# Reading a minibinder's interface with an MPN domain protein

The starting design is a 63-residue minibinder with three helices. Helix 3 lies across a largely hydrophobic patch on the target, helix 2 meets the neighbouring loops, and helix 1 touches the edge. The target is an MPN domain-containing protein from Actinomycetota, possibly one domain of a longer chain.

Target sequence: MTSDLTRALQVSASVMNQIGKHAILCYPEEACGLLVGSGATNTVLEFHPTENTAKSARVYTINAREHLIIEREAENAGLEVIGVIHSHTHTEAYPSSTDVAQAPDPTWQYMIVTLKRGVPEPRNFRIINEVITETLIQVS

Starting binder: QRSRFTEEEKRVFRRLVKAADPEHAARYRKAFEESEKGDEEAFETLHRAISLFARFLEWVEAN

The two are predicted to dock like this:
């Protein structure tokens, strides 16, 4: 049962640094990428940067072929895609109405990194039936 | 004419271009050229990109 909506997402400092770097390197476009790890332990083990096919500072779209390849590679390694990250270039790290509409998988972690204050600041969410619940990111 | 960017900003800019993928790197180089010609929007965008990357580099080196 994956219904504990408050369980912290476990992420290493190394992976968090990769995520922050990617968000910066995509600026002024929104960055995006996939989180690979273990749903059982709620742990991110790998970050996979992906192309934002929207090419936009305000919205993102993950390349569908990249998504499929990453998903298959994760399964072959005994892992799974457990979530997605995108960046907000000038707004808070909180899901927009567009972000909620693009979040059809209730089992995923939805990490948002804001650049609003000049450094990457991550927050993590679950989105279930359009209800947003923030969860902690535990960095180790 | 003097550059819009300090020598330190130029050093960070070169590292940013090297770190970025080819498409973003090309956009940063173009923004640099336009900034030097007086394009204020290009300058503000690139200056912020440089500042973000500089802060990131400082953080990584401290940790």

The structures and binding effects described here may be plausible, but all are computed predictions rather than measurements. Each round mutates the best design so far, called the reference, and is compared with it.

## Helices 2 and 3 against the target's loops

Round 1 changes binder arginine 55 to lysine. The arginine, on helix 3, rests against target Val119. In the lysine variant, the predicted bond with the target is about as strong as in the reference, so arginine stays. Lysine also reaches Val119, probably because both side chains offer a flexible hydrocarbon stem.

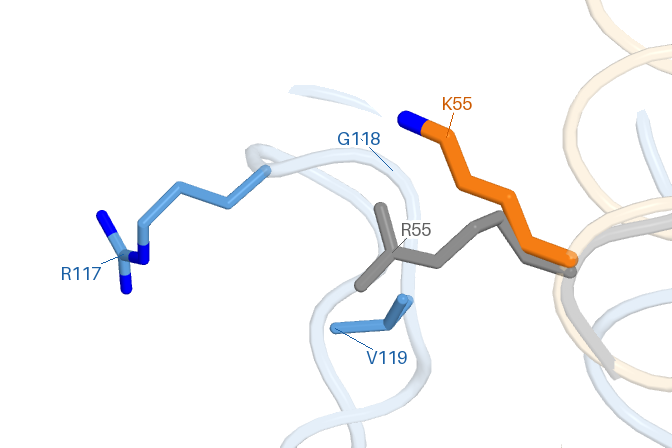
Arginine 55 to lysine beside target Arg117, Gly118 and Val119, with the old side chain in gray, the new one in orange and target residues in blue. In every panel, a dashed line is a polar contact in that particular model; the text goes by what most predictions agree on, which may be fewer bonds.

Round 2 changes binder tyrosine 28 to valine. From helix 2, the tyrosine hydrogen-bonds to the backbone of target Leu25 and Tyr27. With this mutation, predicted binding suffers badly, and tyrosine is kept. Valine finds no stable contact, binder Ala19 and Phe53 lose target Leu25, and binder His24 loses its packing against target Cys26. The tyrosine seems to seat this whole region, which a short side chain without a hydroxyl cannot do.

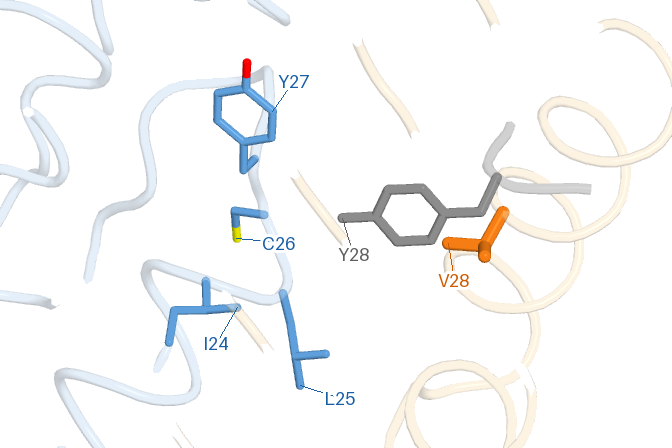
Tyrosine 28 to valine beside target Ile24, Leu25, Cys26 and Tyr27.

Round 3 changes binder arginine 48 to glycine. This helix 3 arginine lies against target Tyr27 and hydrogen-bonds to it, to His90, and to the backbone of Thr89 and Leu115. The glycine variant is predicted to bind far worse and is dropped. It cannot be placed reliably on the target. Having no side chain against Tyr27 may be to blame, as may a looser helix at this spot, so the result does not show that the hydrogen bonds are essential.

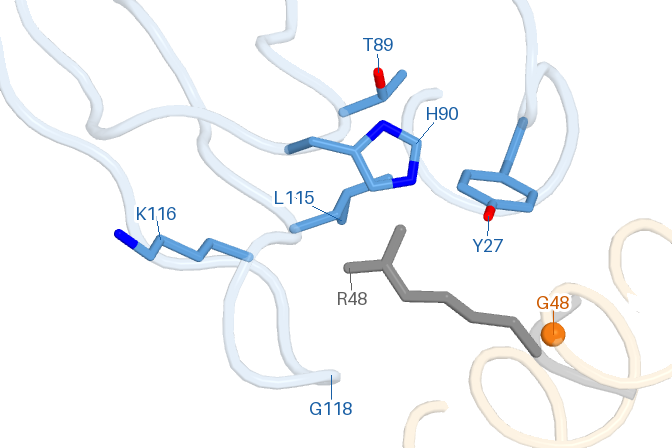
Arginine 48 to glycine among target residues including Tyr27, Thr89, His90 and Leu115.

## The C-terminal stretch of helix 3

Round 4 changes binder alanine 54 to glycine, at a position with no lasting target contact. In this variant, the modelled bond with the target is stronger, and it becomes the reference. Glycine makes no lasting contact either, and binder Arg55 lets go of target Val119. The contacts do not explain the gain.

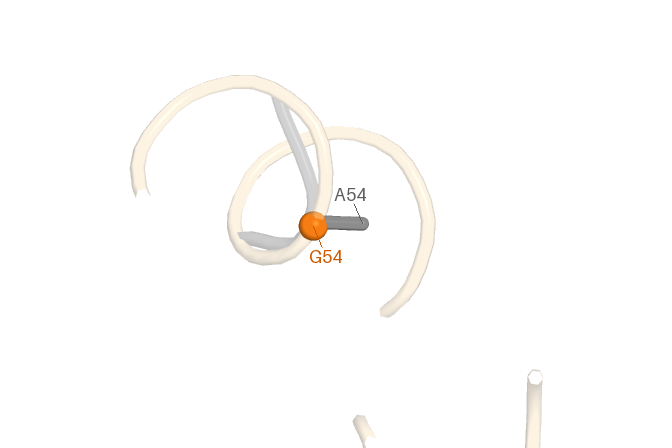
Alanine 54 to glycine, with no target residue near enough to draw.

Round 5 changes binder phenylalanine 56 to tyrosine. The phenylalanine lies against Lys21 and Ile24 on a target helix. Predicted binding is essentially unaffected, and phenylalanine stays. Tyrosine covers the same residues, which suggests that the ring does the work and the hydroxyl adds little.

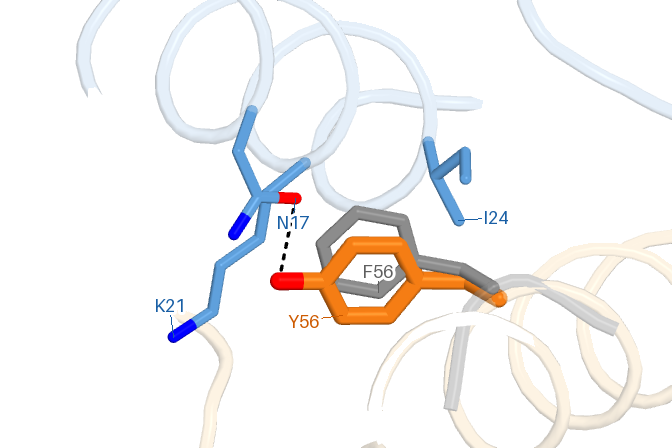
Phenylalanine 56 to tyrosine beside target Asn17, Lys21 and Ile24.

Round 6 changes binder tryptophan 59 to arginine. The tryptophan, near the end of helix 3, leans on target Asn17. The arginine variant is expected to bind better, so Arg59 joins Gly54 in the reference. The new side chain reaches target Val119 instead. Arginine may suit this edge because its stem can lie against valine while its charged tip stays in water.

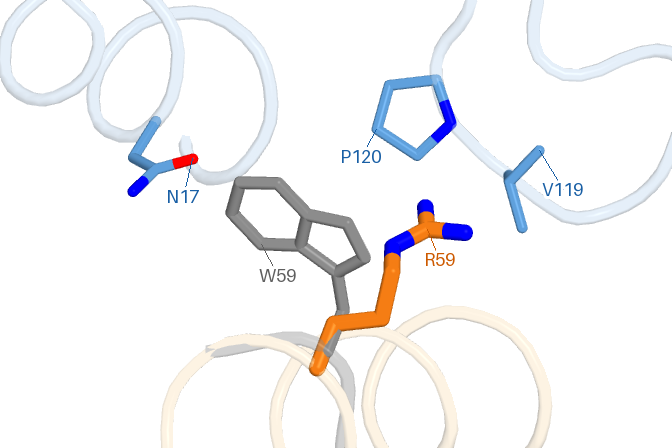
Tryptophan 59 to arginine beside target Asn17, Val119 and Pro120.

## Outer positions and the face over target Ile24 and Tyr27

Round 7 changes binder valine 17 to alanine. The valine is on helix 1 and has no regular partner on the target. In the alanine variant, the computed bond is about as strong as in the reference, which keeps valine. Alanine is also out of contact, so the lost bulk probably matters little to the interface.

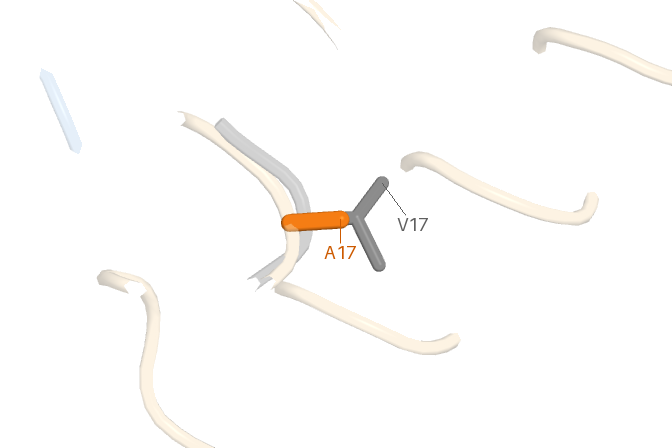
Valine 17 to alanine, with no target residue close enough to show.

Round 8 pairs two binder mutations, alanine 20 to isoleucine and alanine 49 to phenylalanine. Ala20, in the loop after helix 1, only grazes target Leu25, while Ala49 on helix 3 sits against target Tyr27. With this pair, predicted binding suffers heavily, and neither is kept. No dependable bound arrangement emerges. A phenyl ring may not fit where a methyl group meets the target, though the isoleucine could share the blame.

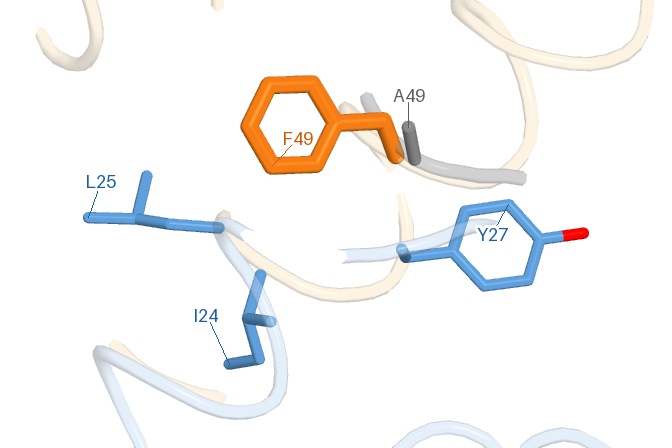
Alanine 49 to phenylalanine beside target Ile24, Leu25 and Tyr27.

Round 9 changes binder glutamate 34 to arginine, at a helix 2 position without a steady target partner. The variant is predicted to bind about equally, and glutamate stays. Arginine finds no partner either, so the charge reversal is probably too far from the target to count.

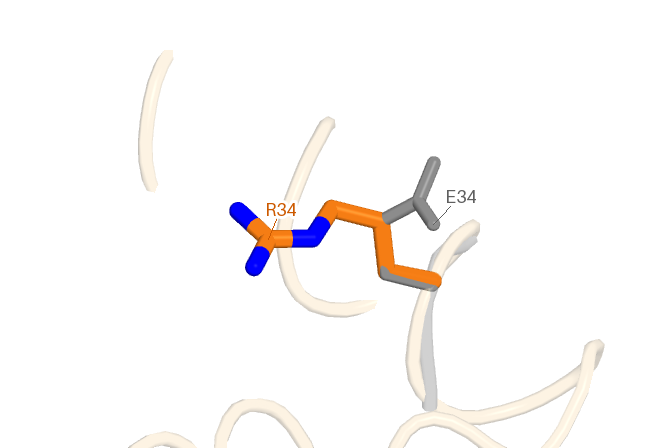
Glutamate 34 to arginine, with no target residue within drawing distance.

Round 10 changes binder phenylalanine 56 to aspartate and arginine 59 to proline. Phe56 covers target Lys21 and Ile24, and Arg59 touches target Val119. In this double variant, the predicted bond is far weaker than in the reference, and both mutations are discarded. Asp56 still meets Lys21 and Ile24, while Pro59 holds no contact. A carboxylate beside isoleucine is likely unfavorable, and proline tends to disrupt helices, but their effects cannot be separated here.

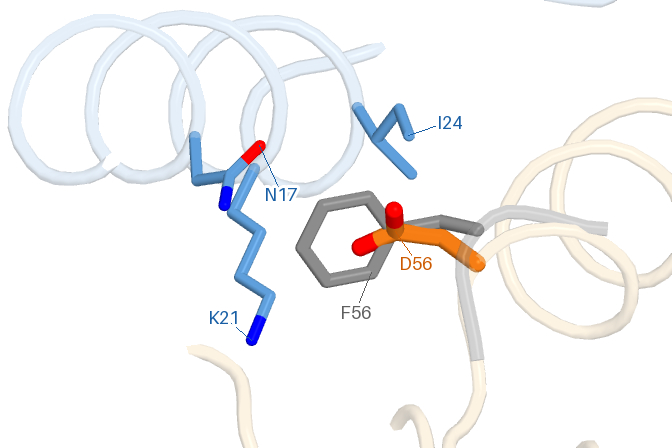
Phenylalanine 56 to aspartate beside target Asn17, Lys21 and Ile24.

Round 11 changes binder leucine 16 to tyrosine and alanine 49 to tyrosine. Leu16 on helix 1 just brushes target Leu25, and Ala49 sits against target Tyr27. Modelled binding suffers greatly, so the reference stands. Tyr16 now rests on Leu25 and Tyr49 on target Ile24, but binder His24 loses its hydrogen bond to target Glu29, and binder Thr45 comes off target Pro28. The added bulk plausibly levers the binder away from that loop.

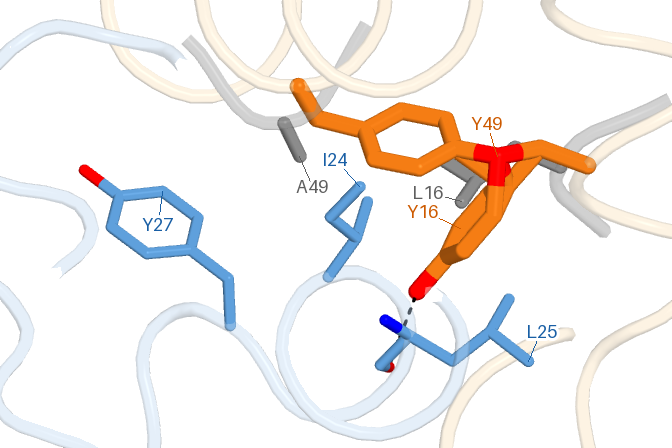
Leucine 16 to tyrosine and alanine 49 to tyrosine beside target Ile24, Leu25 and Tyr27.

## The charged rim and the target helix

Round 12 changes binder glutamate 23 to glutamine. This helix 2 glutamate forms a salt bridge with target Lys55 but also sits near the like charge of target Glu51. The glutamine variant is expected to bind about equally and is not carried forward. Glutamine hydrogen-bonds to Lys55, so losing the salt bridge and relieving the repulsion may roughly cancel.

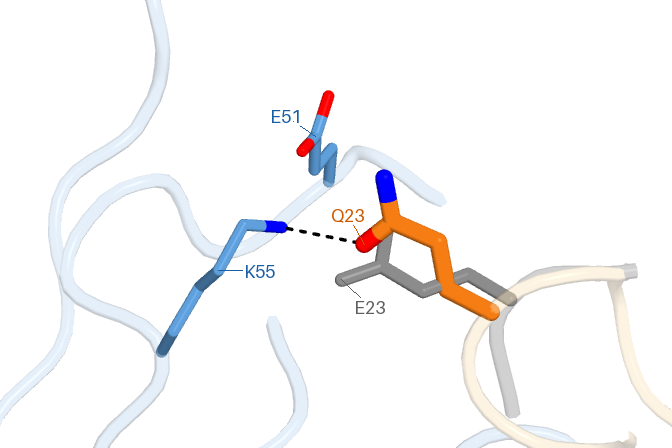
Glutamate 23 to glutamine beside target Glu51 and Lys55.

Round 13 changes binder phenylalanine 56 to methionine, replacing the ring over target Lys21 and Ile24. In this variant, the computed bond is about as strong as in the reference, and phenylalanine remains. Methionine keeps both contacts. Together with the tyrosine and aspartate variants, this suggests that the site wants sizeable nonpolar surface, aromatic or not.

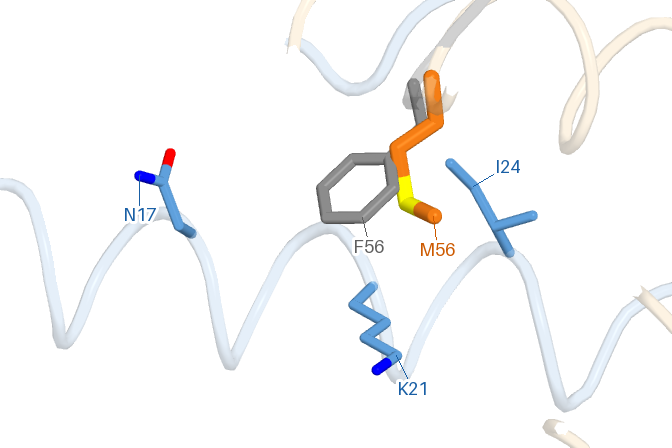
Phenylalanine 56 to methionine beside target Asn17, Lys21 and Ile24.

Round 14 changes binder phenylalanine 53 to alanine. This helix 3 ring presses against target Ile24 and Leu25. Predicted binding suffers severely, and the ring is retained. Alanine hardly reaches Ile24, and although binder Phe56 picks up target Gly20 and Pro120, that does not compensate. The likely cost is leaving the hydrophobic pair poorly covered.

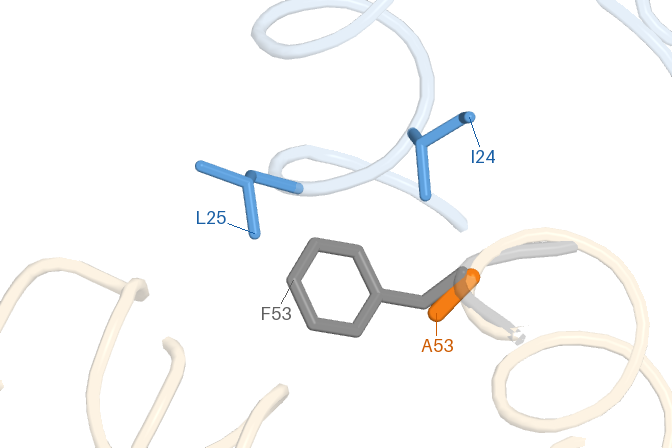
Phenylalanine 53 to alanine beside target Ile24 and Leu25.

Round 15 changes binder alanine 19 to tyrosine, where helix 1 touches target Leu25. The tyrosine variant is predicted to bind worse, so alanine stays. Tyrosine touches the same leucine and gains no new partner. The contacts give no clear cause, though a small residue may allow a closer approach.

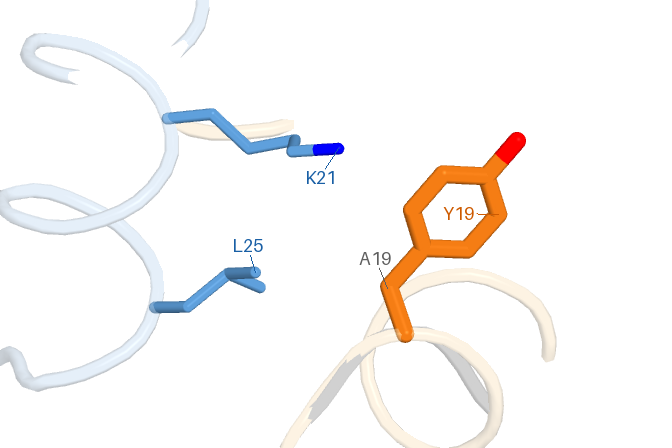
Alanine 19 to tyrosine beside target Lys21 and Leu25.

## Around target Tyr27 and Pro28

Round 16 changes binder alanine 49 to tyrosine on its own, replacing the methyl group against target Tyr27. In this variant, the predicted bond is far weaker than in the reference, and alanine is kept. The binder has no trustworthy placement on the target. A large ring here is thus enough to do harm, probably through crowding, which also fits rounds 8 and 11.

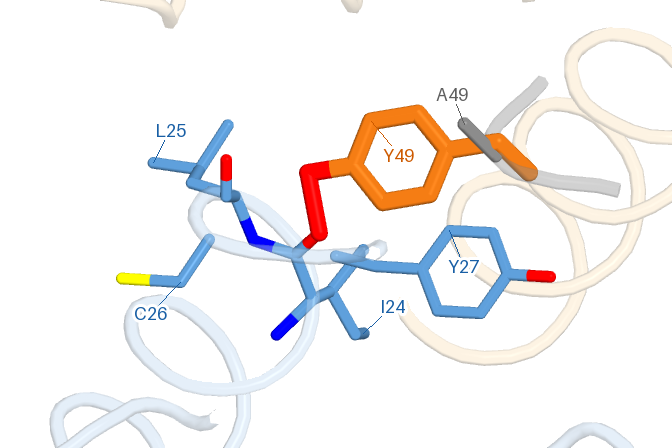
Alanine 49 to tyrosine beside target Ile24, Leu25, Cys26 and Tyr27.

Round 17 changes binder arginine 27 to tyrosine and arginine 48 to serine. Arg27 on helix 2 forms a salt bridge with target Glu29. Arg48 lies against target Tyr27, with hydrogen bonds to it, His90, and the backbone of Thr89 and Leu115. With this pair, predicted binding improves, and both mutations enter the reference.

The binder's new Tyr27 rests on target Pro28, and Ser48 still touches target Tyr27. Binder His24 gains a hydrogen bond to the backbone of target Cys26, and binder Tyr28 now also packs against target Tyr27. Aromatic rings pair well with proline, and serine keeps a small side chain where glycine has none, so a snugger fit may outweigh the lost polar contacts. Neither mutation is tested alone, so the credit belongs to the pair.

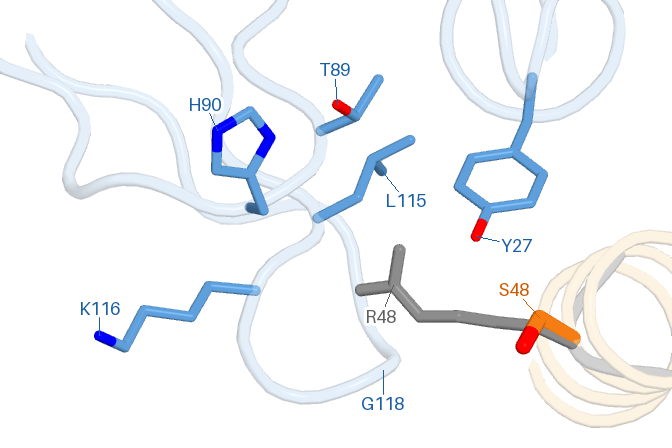
Arginine 48 to serine among target residues including Tyr27, Thr89, His90 and Leu115.

## The interface as a whole

The best design overall is the round 17 variant, predicted to bind far better than the start and with a confidently modelled interface. It carries arginine 27 to tyrosine, arginine 48 to serine, alanine 54 to glycine and tryptophan 59 to arginine.

Final binder: QRSRFTEEEKRVFRRLVKAADPEHAAYYRKAFEESEKGDEEAFETLHSAISLFGRFLERVEAN

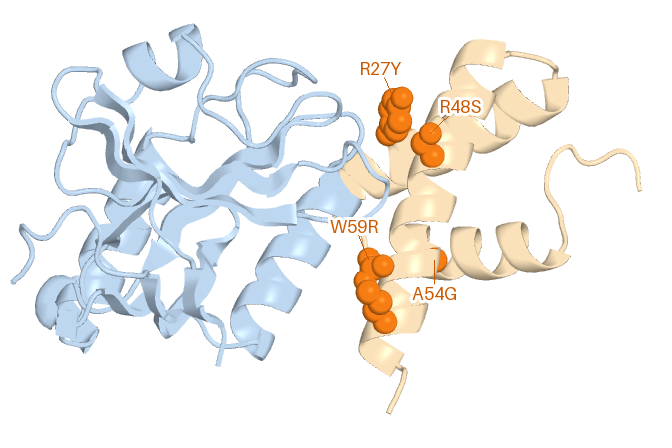
The final complex, with the target in pale blue, the binder in pale orange and the side chains that differ from the start as orange spheres.

The predictions favor a hydrophobic helix 3 face over target Ile24 and Leu25, with a large residue like phenylalanine at binder position 53 and phenylalanine, tyrosine or methionine at 56. Binder Leu52 spans target Ile24, Tyr27, Leu115 and Gly118, although no round tests it.

At the target loop from Tyr27 to Glu29, they favor keeping binder Tyr28 with its backbone hydrogen bonds, and combining tyrosine at 27 with serine at 48. Binder His24 and Thr45 also touch this loop but are untested. Glycine at binder position 54 and arginine at 59 are favored for less certain reasons, since neither holds a steady contact in the final complex. Binder positions 17, 23, 34 and 55 tolerate the substitutions tried.

On the binder, the predictions argue against bulk at 49 and, less sharply, at 19, both of which suit alanine. They also argue against shrinking Tyr28 or Phe53, placing glycine at 48, and combining aspartate at 56 with proline at 59.